Side-chain changes in a minibinder against ribosomal-protein-alanine N-acetyltransferase

The target is ribosomal-protein-alanine N-acetyltransferase from Pseudonocardiaceae.

Target sequence: MHSWSTTVRVRSLASAAARRLRPEHPGWPAVLGPELDQGRRLRLRPPRAEDAADWAAAVLADRDLLEPWWPSSEQSWAERADEARWRERGWSAARAARNGYLVPLVIEVDGSFGGEMVLDRVDRANGTAELGAWVASAFHGTSVARRSLRLMVRHAFTEVGLRRIVAPVGVGNRAARLVLARNGFHKEGVLREHMHVGGRLLDHELWSLLPGDVDWL

Starting binder sequence: MFISSTLGLAFEKFRKKNKKTVKRVLKGYVLDMFDDSDDDNPDDDKLYDAFLAFAKKNYGIVID

In silico complex, binder last:
């Protein structure tokens, strides 16, 4: 049974069985995969409240890999790697996703939390979005990053209907650069003083992908 | 890999400026983030509207 309000209480009693599906935005909600990849079952799916503990543990464990590229904050890393932060972020993300602004997915590997892959700033009028992602260090050195990226890119160009994906990469983030370059992204230039990350203001390389840049779609 | 999420950054800044209200409204059970339940909480809607205004003013984010 659904939650209640003054207006909804009346409608719930009268229309619970006849409730229309809410309009979906192209490409949301989404579950991508599953795929079998080097003996691992890979899936991208919406975030769940139950992810909070696994997310917090992974973020806490991966501080040295994440913090230099993560938006700067006055809070300590431990305060940011808190289950409550996942739930609060999930609250805003869920509403943004319903409104078509965001496509937030969790990378799931054999049922375990493996990271996040997000299309942000979805601009359906211009057919563009910004890609953000991270993979938990337990899955570094596997094909998880590459396969997750390709699943999201295919989804972006088909079901979401985008024509262009961009990815700002903090200058010095070699791992991110290599993943993007190896998957057909092109560097378009440098965004001077683009974002305050890791406690300092940093230039970012702007990388982009068009559907014609790759043959694996 | 990397995370570049302008919306997430906007919310972190908004949360700092609205700590008590965010904590109070989101206290206890976090709603199923992607459940389409009818959750008619006026405080929740007011908080989200305040966030949208903040995001528009400070980051140019428009969610229609």
């Amino acid at each position: 049974m659904h939650s209640w309000s003054t207006t909804v209480r009346v409608r719930s009693l009268a229309s619970a069985a006849a409730r229309r599906l809410r309009p979906e935005h192209p490409g949301w909600p989404a579950v991508l995969g599953p795929e079998l990849d080097q003996g691992r079952r890979l899936r991208l799916r919406p975030p769940r409240a139950e992810d909070a503990a696994d997310w917090a543990a992974a973020v806490l464990a991966d501080r040295d890999l994440l913090e230099p590229w993560w938006p700067s904050s006055e809070q300590s890393w431990a305060e940011r790697a808190d289950e409550a932060r996942w739930r609060e972020r999930g609250w805003s993300a869920a509403r943004a996703a319903r409104n078509g602004y965001l496509v937030p997915l969790v990378i799931e590997v054999d049922g375990s939390f493996g990271g996040e892959m997000v299309l942000d700033r979805v601009d359906r009028a211009n057919g563009t979005a910004e890609l953000g992602a991270w993979v938990a260090s337990a899955f570094h050195g596997t094909s998880v990053a590459r396969r997750s990226l390709r699943l999201m890119v295919r989804h972006a160009f088909t079901e979401v209907g985008l024509r262009r994906i961009v990815a700002p990469v903090g200058v010095g983030n070699r791992a991110a650069r290599l993943v993007l370059a190896r998957n057909g992204f092109h560097k378009e230039g440098v965004l001077r003083e683009h974002m305050h990350v890791g406690g300092r203001l940093l230039d970012h390389e702007l990388w982009s992908l068009l559907p014609g840049d790759v043959d694996w779609l | 890999m990397f995370i570049s999420s302008t919306l997430g950054l906007a919310f972190e800044k908004f949360r700092k400026k609205n700590k008590k209200t965010v904590k109070r409204v989101l206290k206890g059970y976090v709603l199923d983030m992607f459940d389409d339940s009818d959750d008619d909480n006026p405080d929740d809607d007011k908080l989200y509207d305040a966030f949208l205004a903040f995001a528009k003013k400070n980051y140019g984010i428009v969610i229609d």

However plausible they look, the structures and binding effects described here are all computed predictions, not measurements.

What happens on changing the binder's tyrosine 48 to tryptophan? The tyrosine, in helix 3, rests against the target's Trp91 and Arg95. The change is expected to help greatly, and this design becomes the incumbent, on which further changes are made. Tryptophan keeps both contacts and adds target Ser92 and Ala96, so its larger ring probably buries more of that helix.

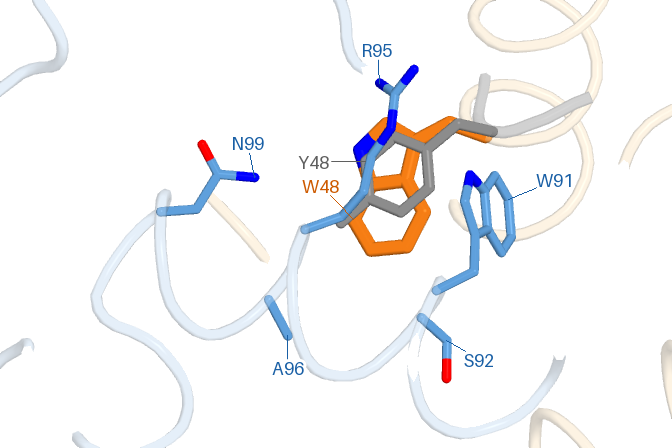
Tyrosine 48 to tryptophan, with the old side chain gray, the new one orange, and target Trp91, Ser92, Arg95, Ala96 and Asn99 blue. Each close-up shows one of several predicted models, with close polar atoms joined by dashes; a bond that most other predictions lack is treated as absent in the text.

What about aspartate 38 to serine, in helix 2? The aspartate has no lasting contact with the target. Predicted binding is about the same, so the incumbent stays. Serine only grazes target Arg95 and Arg98, while binder Asp36 gains a salt bridge to that same Arg98, apparently to little net effect.

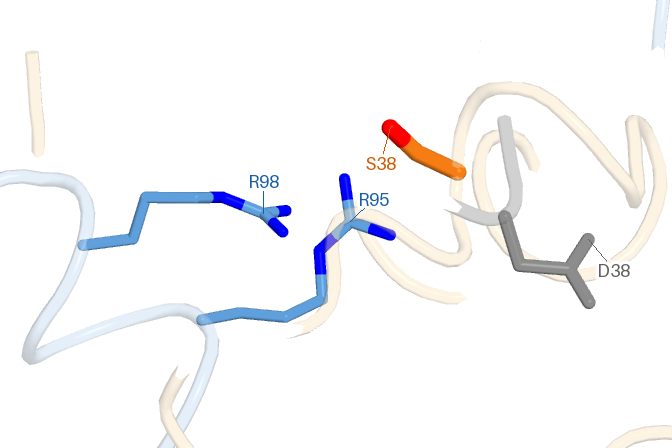
Aspartate 38 to serine near target Arg95 and Arg98, with the old binder laid onto the new pose.

How does tyrosine 29 to histidine fare? This loop tyrosine lies against target Arg87 and Trp91. The design is far less likely to bind, by the model, and is dropped. Histidine keeps only Trp91, the binder shifts, and its Ile3 loses a backbone hydrogen bond to target Ala133. The smaller ring may be unable to span both partners.

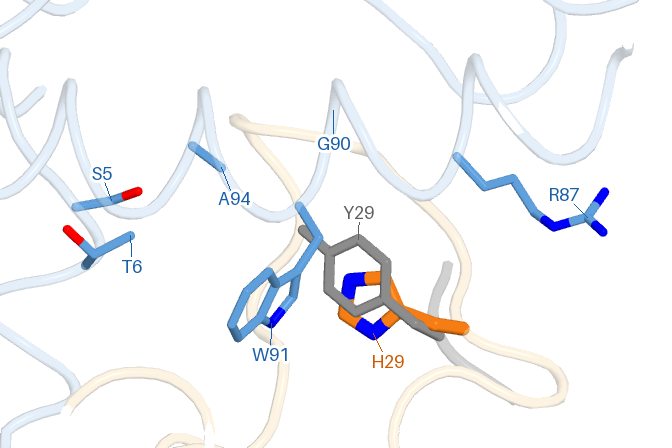
Tyrosine 29 to histidine, with target residues including Arg87, Gly90, Trp91 and Ala94.

What follows from changing isoleucine 63 to threonine? Near the binder's C-terminus, the isoleucine touches target Asn99 and Tyr101. The change is computed to be strongly unfavorable. Threonine retains only Tyr101, which suggests that isoleucine's particular nonpolar shape suits this patch.

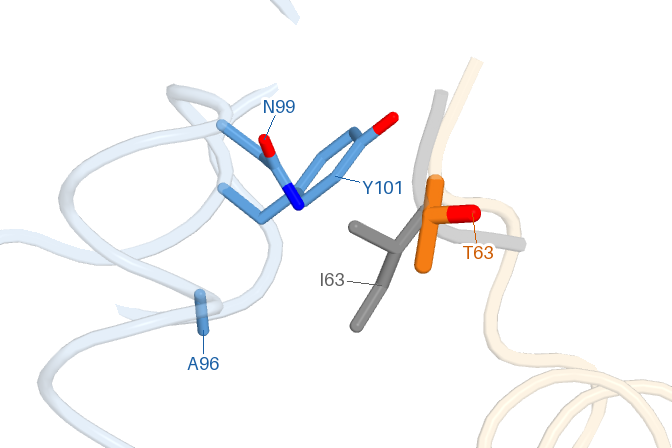
Isoleucine 63 to threonine beside target Ala96, Asn99 and Tyr101.

What does a charge reversal, aspartate 32 to arginine, do? This loop aspartate has no regular partner on the target. The change is expected to hurt. Arginine merely brushes target Pro47, and the binder moves, its Thr6, Leu7 and Tyr29 losing contact with target Arg121, Tyr101 and Arg87 respectively. The cost may lie in those losses.

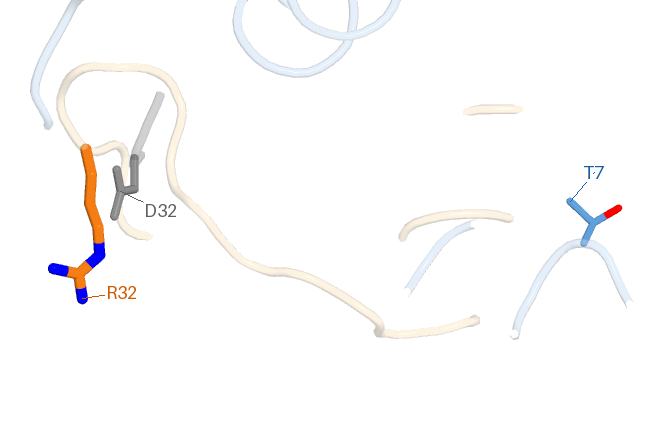
Aspartate 32 to arginine, shown with target Thr7.

What if phenylalanine 2 to leucine, aspartate 45 to isoleucine and isoleucine 61 to glutamate come together? The N-terminal phenylalanine nestles among target Leu66, Trp69, Trp70 and Trp134. The aspartate, in helix 3, pairs with target Arg95, and the loop isoleucine leans on target Tyr101. The combination is computed to be very unfavorable. Of the four pocket residues, leucine keeps just Trp69 and Trp70. The salt bridge disappears, and glutamate trades Tyr101 for a backbone hydrogen bond to target Arg121 as the binder shifts. Any of these losses could contribute.

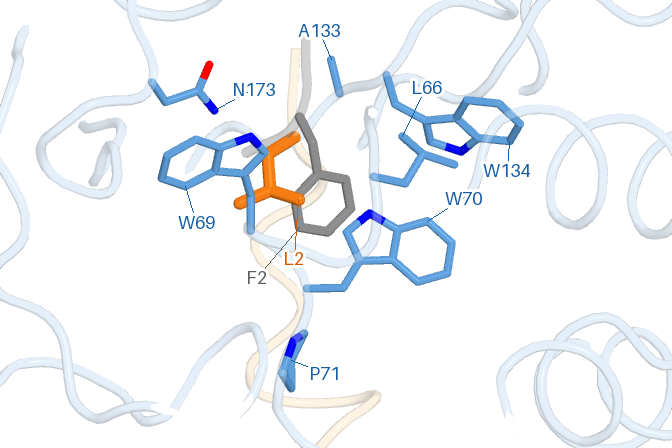
Phenylalanine 2 to leucine among target residues including Leu66, Trp69, Trp70 and Trp134.

How about arginine 15 to lysine, serine 37 to threonine and isoleucine 63 to methionine? The arginine, in helix 1, lies against target Arg85 and forms a salt bridge with Glu88. The serine, in helix 2, grazes target Arg19, and the isoleucine meets target Asn99 and Tyr101. By the model, this design is much less likely to bind. Lysine keeps the salt bridge and threonine the glancing contact, but methionine exchanges Asn99 for target Ala96, and the binder repositions. Both replacements at position 63 thus lose Asn99, though here the blame cannot be assigned to one change.

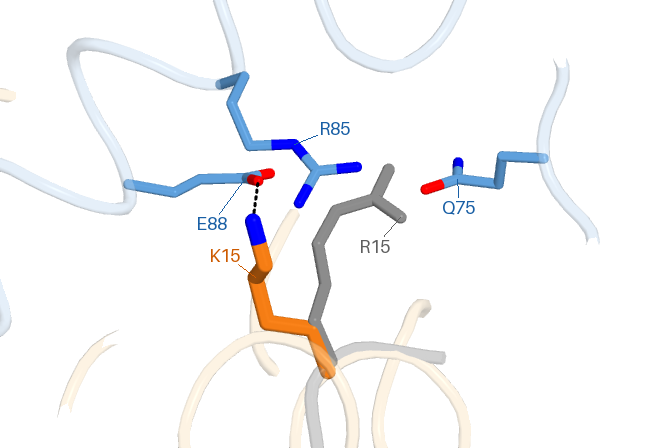
Arginine 15 to lysine with target Gln75, Arg85 and Glu88.

What comes of glycine 28 to glutamine? The glycine sits in the loop after helix 1, without a steady target contact. The change is expected to hurt badly. Glutamine finds no partner either, so its own contacts offer no explanation. The binder shifts and its Leu7 loses a backbone hydrogen bond to target Asp120; perhaps the loop needs a conformation that glycine adopts more easily.

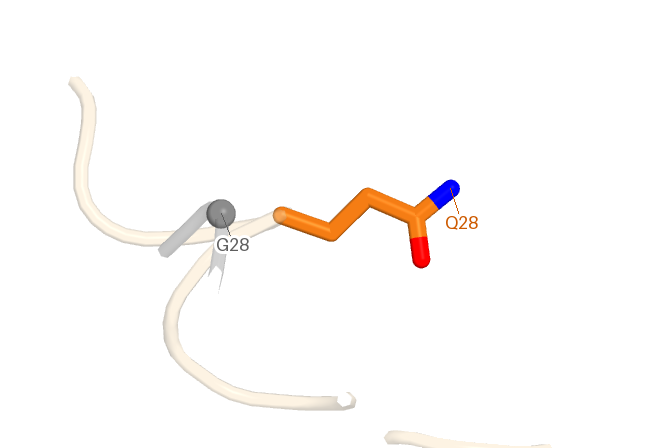
Glycine 28 to glutamine, with no target residue near enough to draw.

What is the effect of tyrosine 29 to phenylalanine, aspartate 32 to glutamate and aspartate 39 to serine? The tyrosine touches target Arg87 and Trp91, while the aspartates, in the loop and helix 2, lack stable partners. The set is computed to be highly unfavorable. The binder cannot be placed reliably, so its new contacts are unknown. The tyrosine hydroxyl may matter, but this design does not isolate it.

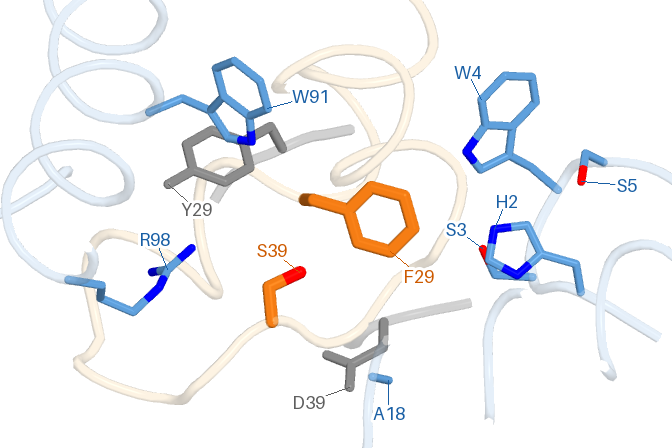
Tyrosine 29 to phenylalanine and aspartate 39 to serine, with target residues including Trp4, Trp91 and Arg98.

What about isoleucine 3 to tryptophan, aspartate 44 to asparagine and tryptophan 48 to asparagine? The isoleucine fits against target Leu131, Gly132 and Leu180 and pairs its backbone with that of Ala133. The other two, in helix 3, both engage target Trp91 and Arg95. Together the changes are expected to hurt severely, and no trustworthy arrangement emerges. Crowding at position 3, lost charge at 44 and the missing ring at 48 are all possible causes.

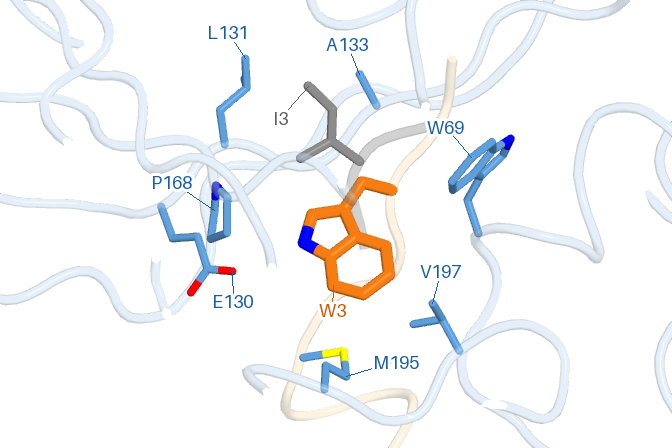
Isoleucine 3 to tryptophan, laid onto the earlier design's pose, with target residues including Trp69, Leu131 and Ala133.

How does helix 1 respond to lysine 19 to arginine, lysine 23 to arginine and lysine 27 to glutamate? These lysines lightly touch target Glu79, Glu88 and Arg87 respectively. The model makes this design far less likely to bind. Its position on the target is uncertain, and such faint original contacts do not explain so large an effect.

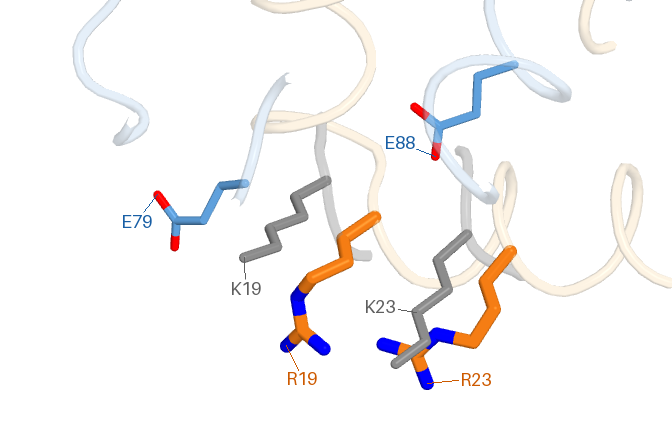
Lysine 19 to arginine and lysine 23 to arginine, with target Glu79 and Glu88.

And lysine 16 to arginine, in the same helix? The lysine forms a salt bridge with target Glu74. The change is computed to be roughly neutral and is not kept. Arginine instead touches target Ser73 and Gln75 and hydrogen-bonds to the backbone of Ser72, probably an even trade.

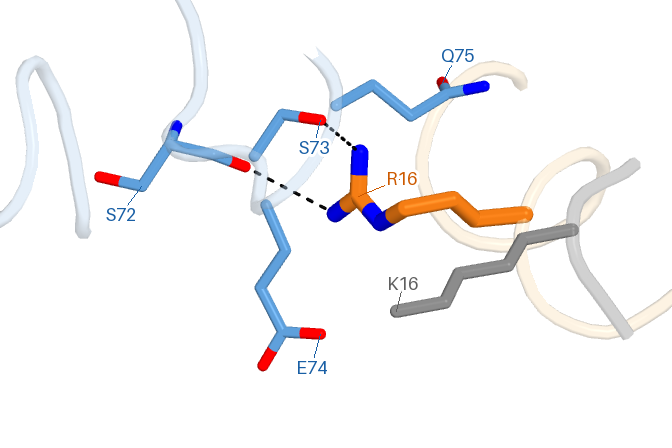
Lysine 16 to arginine beside target Ser72, Ser73, Glu74 and Gln75.

What does leucine 9 to tyrosine do? The leucine, in helix 1, rests on target Pro71. The design is more likely to bind, by the model, and becomes the incumbent. Tyrosine keeps Pro71, reaches target Met195 and hydrogen-bonds to the backbone of target His196. A longer side chain with a polar tip seems to link these two parts of the target.

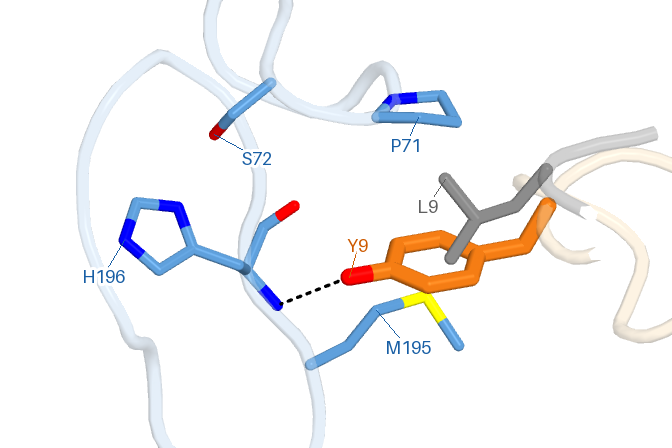
Leucine 9 to tyrosine with target Pro71, Ser72, Met195 and His196.

What results from lysine 16 to glutamate, aspartate 39 to glutamate and aspartate 44 to methionine? In the incumbent, the lysine only skims target Glu74 and binder Asp39 has no steady partner. Binder Asp44 hydrogen-bonds to target Trp91 and pairs with target Arg95. The trio is computed to be favorable and is carried forward. Binder Glu39 forms salt bridges with target Arg20, Arg22 and Arg98, and binder Glu16 hydrogen-bonds to target Ser73. Methionine gives up the polar bonds but lies on target Trp91, which binder Asp38 now also engages. Glutamate's longer reach into the arginine cluster is a plausible reason, although no change is tested alone.

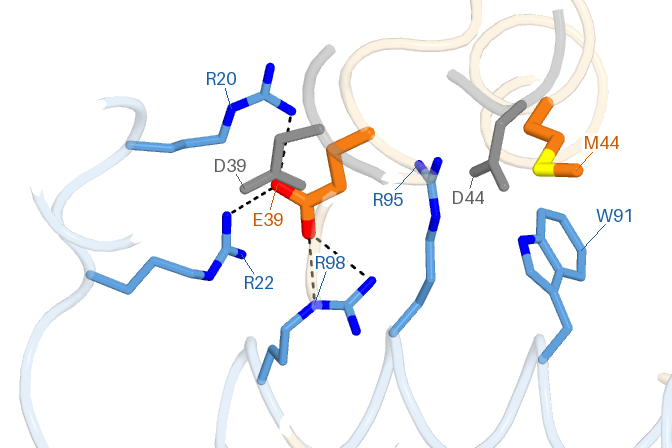
Aspartate 39 to glutamate and aspartate 44 to methionine, with target Arg20, Arg22, Trp91, Arg95 and Arg98.

How do leucine 31 to phenylalanine, methionine 44 to glutamine and tryptophan 48 to glutamate fare? The loop leucine sits among target Pro47, Arg48, Ala49, Trp86 and Gly90. The methionine touches target Trp91, and the tryptophan covers target Trp91, Ser92, Arg95 and Ala96. These changes are expected to hurt greatly. Phenylalanine adds target Arg87, glutamine hydrogen-bonds to Trp91 and Arg95, and glutamate gains a salt bridge to Arg95 but loses Ser92 and Ala96. Binder Leu26 and Tyr29 also lose their hold on Arg87. The new polar bonds may not repay the lost ring, or phenylalanine may displace its neighbors.

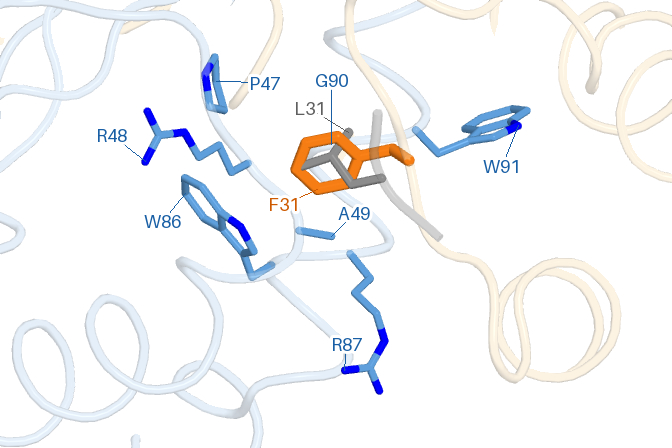
Leucine 31 to phenylalanine among target residues including Pro47, Arg48, Trp86 and Arg87.

The best design overall combines tyrosine 48 to tryptophan, leucine 9 to tyrosine, lysine 16 to glutamate, aspartate 39 to glutamate and aspartate 44 to methionine. By the model, it is far more likely to bind than the start, and its interface is confidently predicted.

Its sequence: MFISSTLGYAFEKFREKNKKTVKRVLKGYVLDMFDDSDEDNPDMDKLWDAFLAFAKKNYGIVID

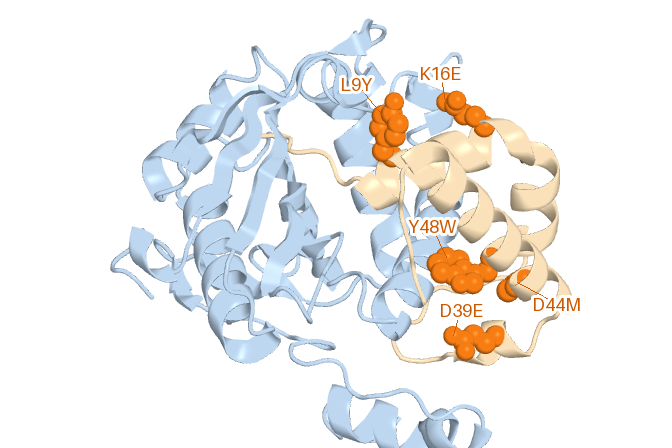
The whole complex, with the target pale blue, the binder pale orange and side chains that differ from the start as orange spheres.

What, then, does this target want from a binder? The predictions favor broad coverage of the target helix around Trp91, with tryptophan at binder position 48 and tyrosine at 29. They also favor tyrosine at 9, reaching target Met195 and His196, and isoleucine at 63, against target Asn99 and Tyr101. Less certainly, since the evidence comes from combined changes, they favor an aromatic ring at 2, aliphatic side chains at 3, 31 and 61, methionine at 44, glutamate at 16, and acidic residues at 39 and 45 facing the target's arginines.

The predictions argue against histidine at 29, threonine at 63, arginine at 32, glutamine in place of the glycine at 28, and combinations that put a smaller polar residue at 48. A position with little target contact is not necessarily free to change, and extra polar bonds need not improve predicted binding when packing is lost with them.